# Minibinder design against a Microviridae nonstructural protein

The starting design was a 94-residue minibinder that laid its strands against a nonstructural protein from unclassified Microviridae, possibly a single domain of that protein.

Target: MAQLLMAYQMRDVRNDVTFDPFFCFSDGEAKRRIRTLLACPQGSNAFCSHPTEFELYRVGSYDRCKVGFDSCVPVSLGVLSDL

Starting binder: GEGDNFLKLNKDKLLAAFLQKYIFKGKEYDLLVTVIVKNGKIYIIQVFLIDEDVLYDLASLKVKIKSKNLKETALKIAKEKVKSIDNPEKYKVN

Modelled complex:
């Protein structure tokens, strides 16, 4: 059983706009989810239309055993087009 | 710390999470309910079921609810949503 559930956000590289978080058990799962999102038909969403304009960040983790968020400095996982 | 059921998302928004064991159609899951809070109001409720290492993303509900008890409110709404779900497997994300 995975102890940590990680929280991720896409963030606009230009203007500090952040999007609602999503959750995965690992960075690898998060990157795969983004790759699937980017494989959508053009114009389906801003991310697949402009994948160089957004970065993926890991912004925290939820500990299922301690029942709470762990403190975390947000970590960039890279521009979406490079994932 | 324990008192940090919140994660700061940006200057104005906090993320809170509530976890409890939940029996759904005869099977035990972890019910994880997250809320985004701004200016004392719940703006988004996200509802997940978790079976070991499998995550089911059941809903993302847009709301504007002021509540004296964020946990009680979020869990009530989330459980009503879970009851409307026929088959969690349609919502598997990993």
């Amino acid at each position: 059983m995975a102890q940590l559930l990680m929280a991720y956000q896409m963030r606009d590289v230009r203007n500090d706009v952040t999007f609602d978080p999503f959750f995965c058990f690992s960075d690898g799962e998060a990157k795969r989810r983004i790759r699937t999102l980017l494989a959508c038909p053009q114009g389906s969403n801003a991310f697949c239309s402009h994948p160089t304009e957004f970065e993926l960040y890991r912004v925290g983790s939820y500990d299922r055993c301690k029942v709470g968020f762990d403190s975390c400095v947000p970590v960039s996982l890279g521009v979406l087009s490079d994932l | 710390g324990e008192g940090d059921n919140f994660l700061k998302l940006n200057k104005d928004k906090l993320l809170a999470a509530f976890l409890q064991k939940y029996i759904f159609k005869g099977k035990e899951y972890d019910l994880l309910v997250t809320v985004i809070v701004k200016n004392g109001k719940i703006y988004i409720i996200q509802v997940f079921l978790i079976d070991e290492d499998v995550l089911y993303d059941l809903a993302s509900l847009k709301v504007k609810i002021k509540s004296k008890n964020l946990k009680e409110t979020a869990l009530k709404i989330a459980k009503e949503k879970v009851k409307s779900i026929d088959n969690p497997e349609k919502y598997k994300v990993n």

Binder L7, L15, A17, L19 and L32 covered the target surface around V59, Y62 and F69, while T34, F48 and L55 gathered around target F23. Binder N10 and Q46 made hydrogen bonds, and D30 and D57 formed salt bridges with target R64 and R33, respectively. All structures and binding effects here are model predictions, and experiments might disagree.

Each mutant was built on and compared with the incumbent, the best design up to that point.

(1) Once D to Q at position 4, L to A at 9 and L to F at 55 were introduced, predicted binding became far weaker. No reliable pose emerged. Binder L9 had rested on target P21 and L55 on F23, so shrinking one and enlarging the other may have spoiled the fit.

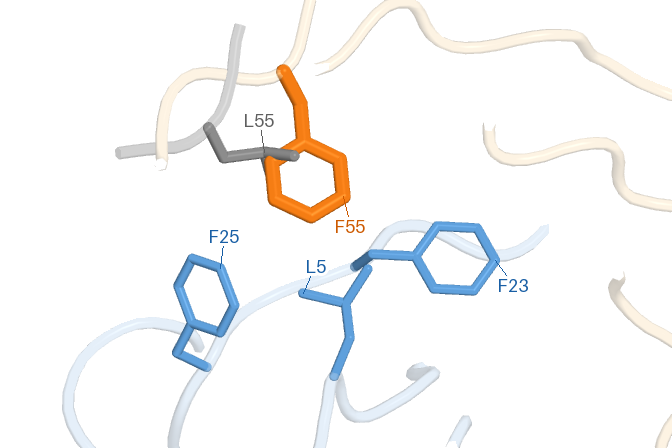
L to F at position 55 near target L5, F23 and F25, laid onto the incumbent's pose, with the old side chain gray, the new one orange and target residues blue. Dashes in these pictures mark polar contacts in a single prediction; only those that persist from model to model count as bonds in the text.

(2) The variant with F to H at position 48 was predicted to bind more strongly, and became the incumbent. Histidine, a smaller and more polar ring on strand 4, lay against target F23 just as phenylalanine had, so the contacts did not explain the gain.

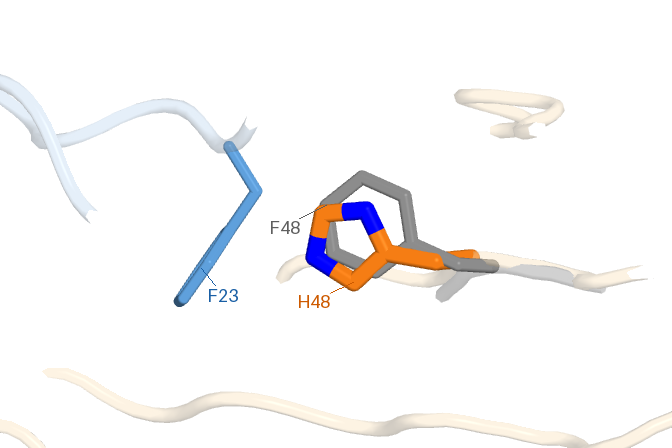
F to H at position 48, beside target F23.

(3) The variant with N to D at position 5, L to A at 15 and L to K at 32 showed much poorer predicted binding. It could not be placed with confidence. Binder L15 had covered target P21 and F69, and L32 had met Y62. A methyl group and a charged chain were plausibly poor substitutes on this nonpolar surface.

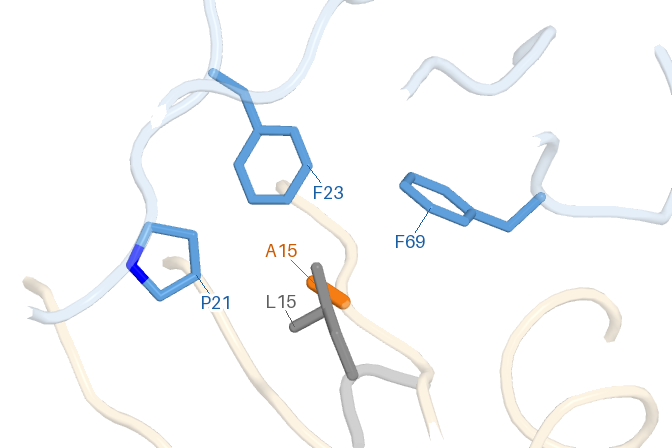
L to A at position 15, with target P21, F23 and F69.

(4) Our model estimated that N to S at position 10, I to K at 44 and L to Y at 55 diminished binding. Binder K44 gained a salt bridge with target D20, and Y55 reached L5 and F25 as well as F23. However, S10 merely touched target T18, where asparagine had made a hydrogen bond, and that loss may have contributed.

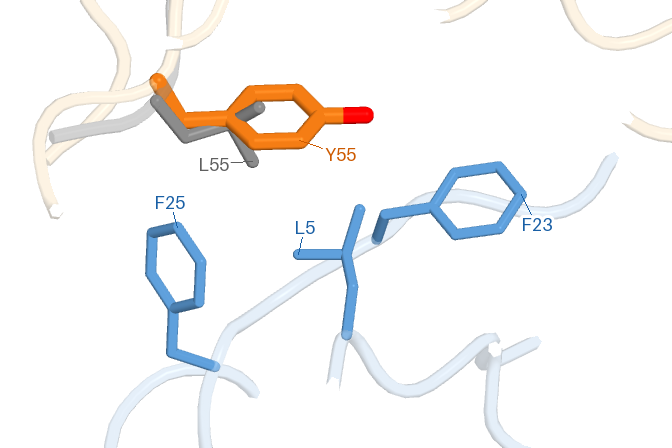
L to Y at position 55, with target L5, F23 and F25.

(5) With L to I at position 55, D to S at 57 and S to G at 60, the design became a far weaker binder in the model. On strand 5, I55 met target F25 instead of F23, and the uncharged S57 gave up the salt bridge with R33. Position 60 had no stable contact either way, though glycine can destabilize a strand. Binder N10 also lost its bond to target T18.

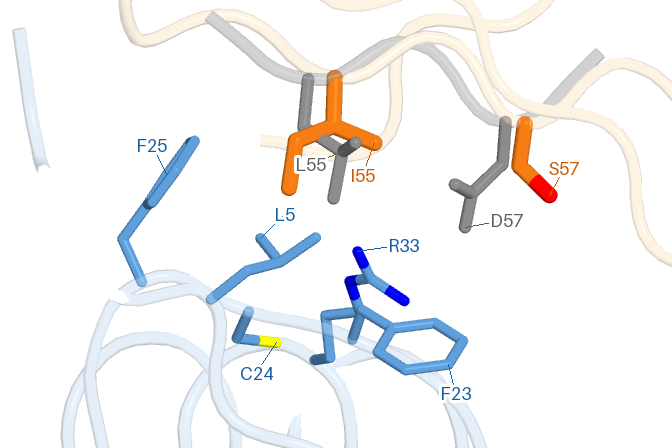
L to I at position 55 and D to S at 57, with target F23, F25 and R33.

(6) The mutant carrying D to S at position 30, Q to E at 46 and L to F at 55 was expected to bind much less strongly. Its pose was uncertain. Serine lacked the charge to pair with target R64, and glutamate lacked the amide with which Q46 had bonded to the backbone of target P21. The share due to F55 was unclear.

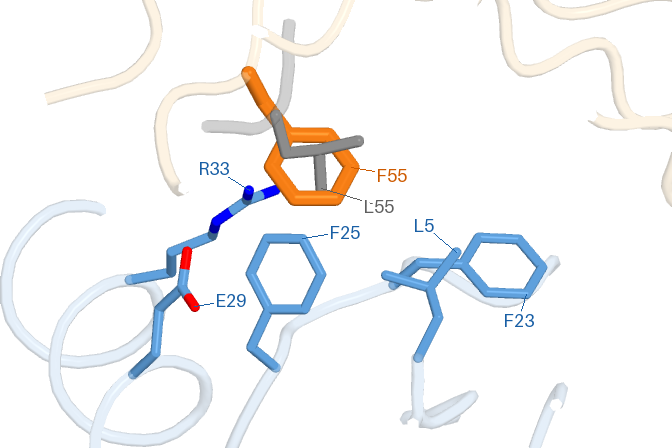
L to F at position 55, near target F23 and F25.

(7) The variant with only L to S at position 55 showed far poorer modelled binding. Serine left target F23 and only grazed F25, and contacts shifted around binder L7 and N10. This isolated change suggested that leucine's nonpolar cover over F23 mattered.

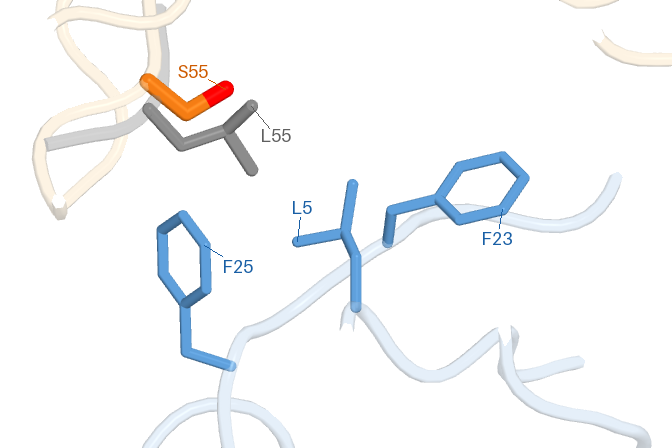
L to S at position 55, with target L5, F23 and F25.

(8) Our model estimated that I to V at position 44, D to E at 57 and P to I at 88 boosted binding, and all were carried forward. The longer E57 kept the salt bridge with target R33, V44 only brushed D20, and loop position 88 stayed clear of the target. Binder V93 lost contact with target R33. Nothing in these contacts accounted for the improvement.

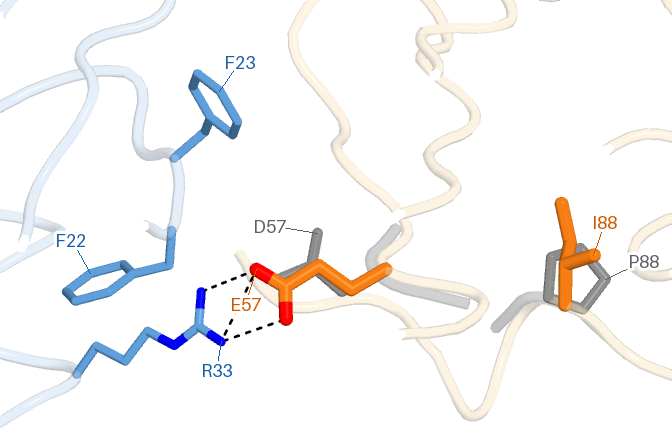
D to E at position 57 and P to I at 88, with target F22, F23 and R33.

(9) Once D to W at position 53 was introduced, the design was predicted to bind far more weakly. This loop residue had skimmed target F25, and tryptophan pressed against both Q3 and F25. The binder shifted, taking L9 and L15 off target P21 and bringing its D12 near the like-charged target D20. The bulky ring apparently gained local contact at the expense of the wider fit.

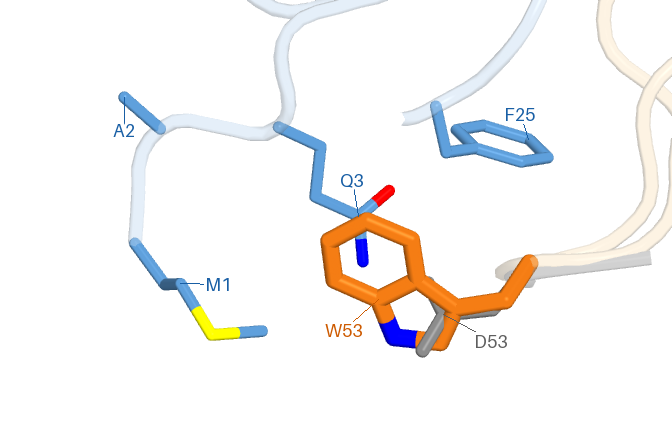
D to W at position 53, with target M1, A2, Q3 and F25.

(10) The variant with L to E at position 9, I to V at 36 and L to Y at 55 was computed to bind far less strongly. The model found no dependable pose. Binder L9 and I36 had both leaned on target P21, whose nonpolar ring would likely be covered less well by a carboxylate and a shorter chain.

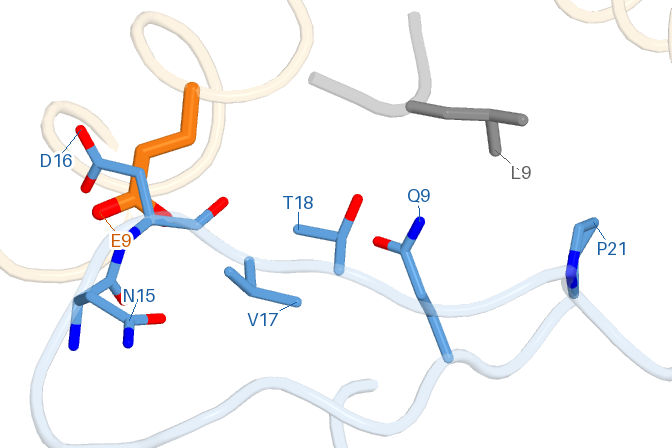
L to E at position 9, laid onto the incumbent's pose near target Q9, T18 and P21.

(11) The mutant combining L to F at position 7, L to I at 9 and N to E at 10 showed much poorer predicted binding. On strand 1, F7 traded target G60 for S71, while I9 lost the backbone hydrogen bond to Q9 and hardly reached P21. E10 still bonded to target T18. Binder L15 and L32 came off target F69 and Y62, respectively, suggesting that the reshaped strand unsettled the packing beside it.

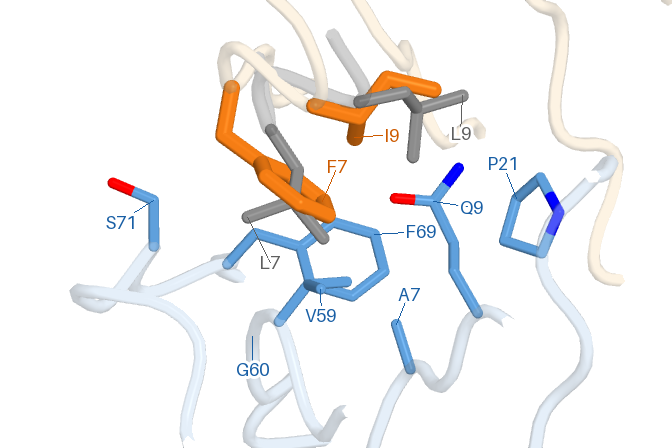
L to F at position 7 and L to I at 9, with target Q9, P21, V59, G60, F69 and S71.

(12) Our model estimated that A to E at position 17, L to S at 32 and I to F at 36 greatly diminished binding. No convincing pose remained. Binder A17 had sat against target Y62 and F69, and L32 against Y62, so polar replacements probably suited these rings badly. F36 also added bulk where isoleucine had met target D20 and P21.

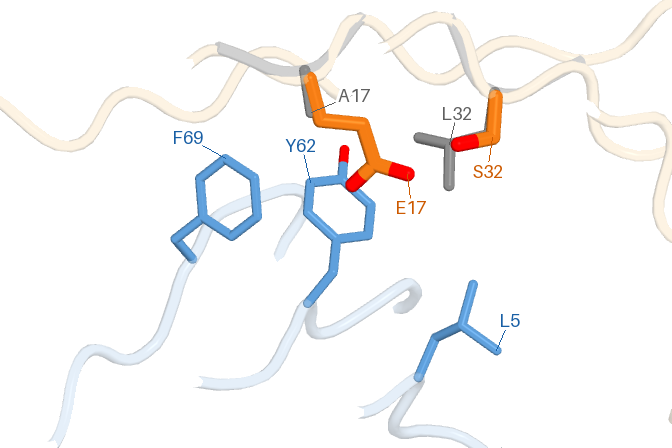
A to E at position 17 and L to S at 32, laid onto the incumbent's pose near target L5, Y62 and F69.

(13) Once L to F at position 32, K to L at 79 and K to E at 81 were introduced, the design became a tighter predicted binder and the new incumbent. F32, on strand 3, kept target Y62 and also reached L5 and F23. Binder L15 regained target F23, and V93 returned to R33. The other changes lay on the helix, with no lasting target contact, so better aromatic packing was a plausible cause, though it was never tested alone.

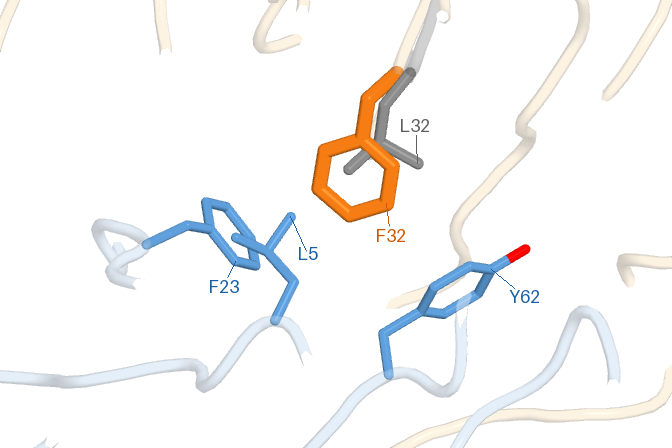
L to F at position 32, with target L5, F23 and Y62.

(14) The variant with V to E at position 93 was predicted to bind less strongly. Valine had rested against target R33, but glutamate made no stable contact despite its complementary charge. Salt bridges rearranged elsewhere, with binder D53 replacing D30 at target R64, and binder L9 lost a backbone bond to target R11.

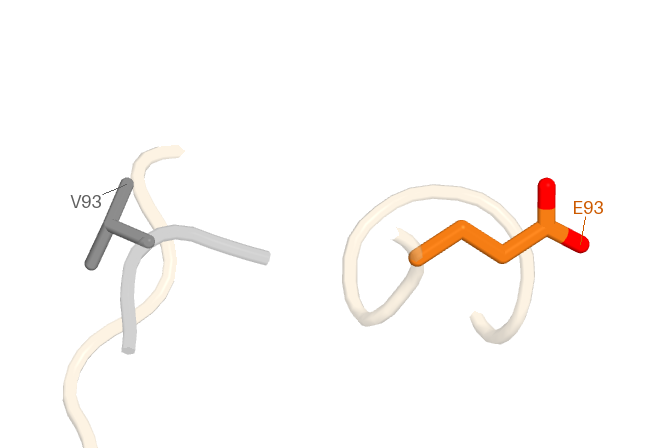
V to E at position 93, with the old binder laid onto the new pose and no target residue near enough to draw.

(15) The variant with L to F at position 15, A to M at 17 and V to Y at 44 showed far poorer computed binding. M17 added target F23, but F15 lost F69 and Y44 left D20. Binder L7 also lifted off target V59 and G60, hinting that the larger side chains held strand 1 away.

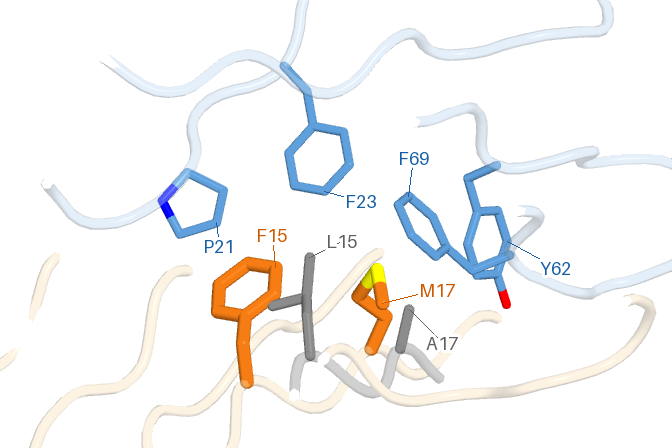
L to F at position 15 and A to M at 17, with target P21, F23, Y62 and F69.

(16) Our model estimated that N to P at position 5, F to L at 6 and D to E at 30 left binding about the same, so the incumbent stayed. P5 lost asparagine's hydrogen bond to the backbone of target F69, L6 grazed F69 as before, and E30 kept the R64 salt bridge. New backbone bonds from the binder's N-terminal loop to target K66 and F69 may have offset the loss.

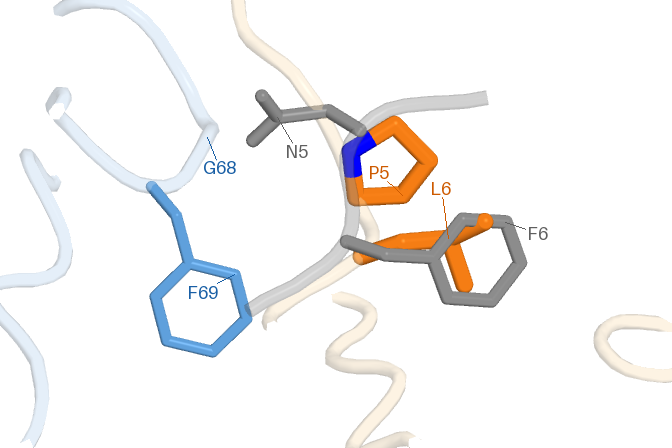
N to P at position 5 and F to L at 6, with target G68 and F69.

(17) With S to K at position 60, predicted binding became far weaker. Serine had only brushed target D20, and lysine formed a salt bridge with it. Yet the pose moved, separating binder N5 from target F69 and L7 from V59, and bringing binder D12 close to the like-charged D20. The new ion pair apparently could not repay that disruption.

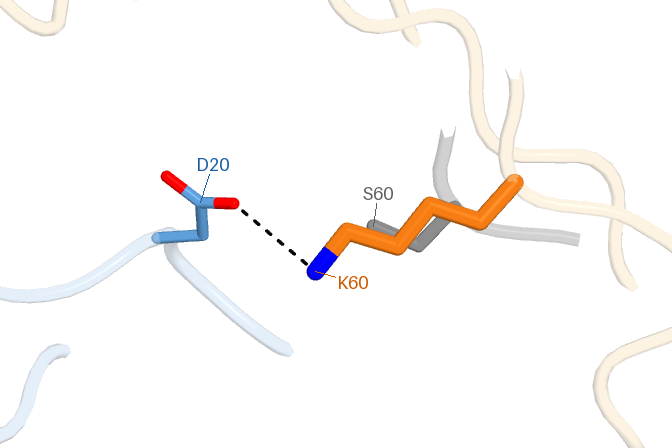
S to K at position 60, beside target D20.

The best design was mutant 13, with a confidently modelled interface and far better predicted binding than the start. It carried F32, V44, H48, E57, L79, E81 and I88.

Final binder: GEGDNFLKLNKDKLLAAFLQKYIFKGKEYDLFVTVIVKNGKIYVIQVHLIDEDVLYELASLKVKIKSKNLKETALKIALEEVKSIDNIEKYKVN

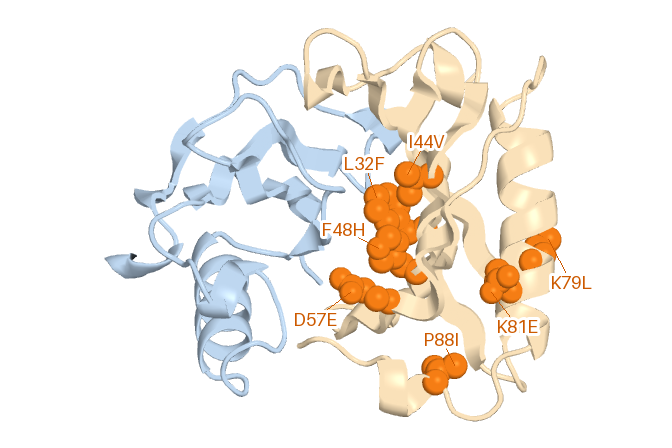
The final complex, with the target pale blue, the binder pale orange and side chains that differ from the start as orange spheres.

Overall, the predictions favored closely fitted nonpolar cover over target P21, F23, Y62 and F69. That meant leucine at binder positions 7, 9, 15 and 55, a small alanine at 17, isoleucine at 36, phenylalanine at 32 and histidine at 48. Around this patch, the favored design kept acids at 30 and 57 for target R64 and R33, amides at 10 and 46 for target T18 and the P21 backbone, and valine at 93 against R33.

The predictions argued against serine at 55, tryptophan at 53, lysine at 60 and glutamate at 93, each tested alone. With less certainty, because the changes came in groups, they also disfavored charges on the nonpolar patch and extra bulk at 7, 15, 17 and 55. Added contacts tended not to help when the established packing gave way.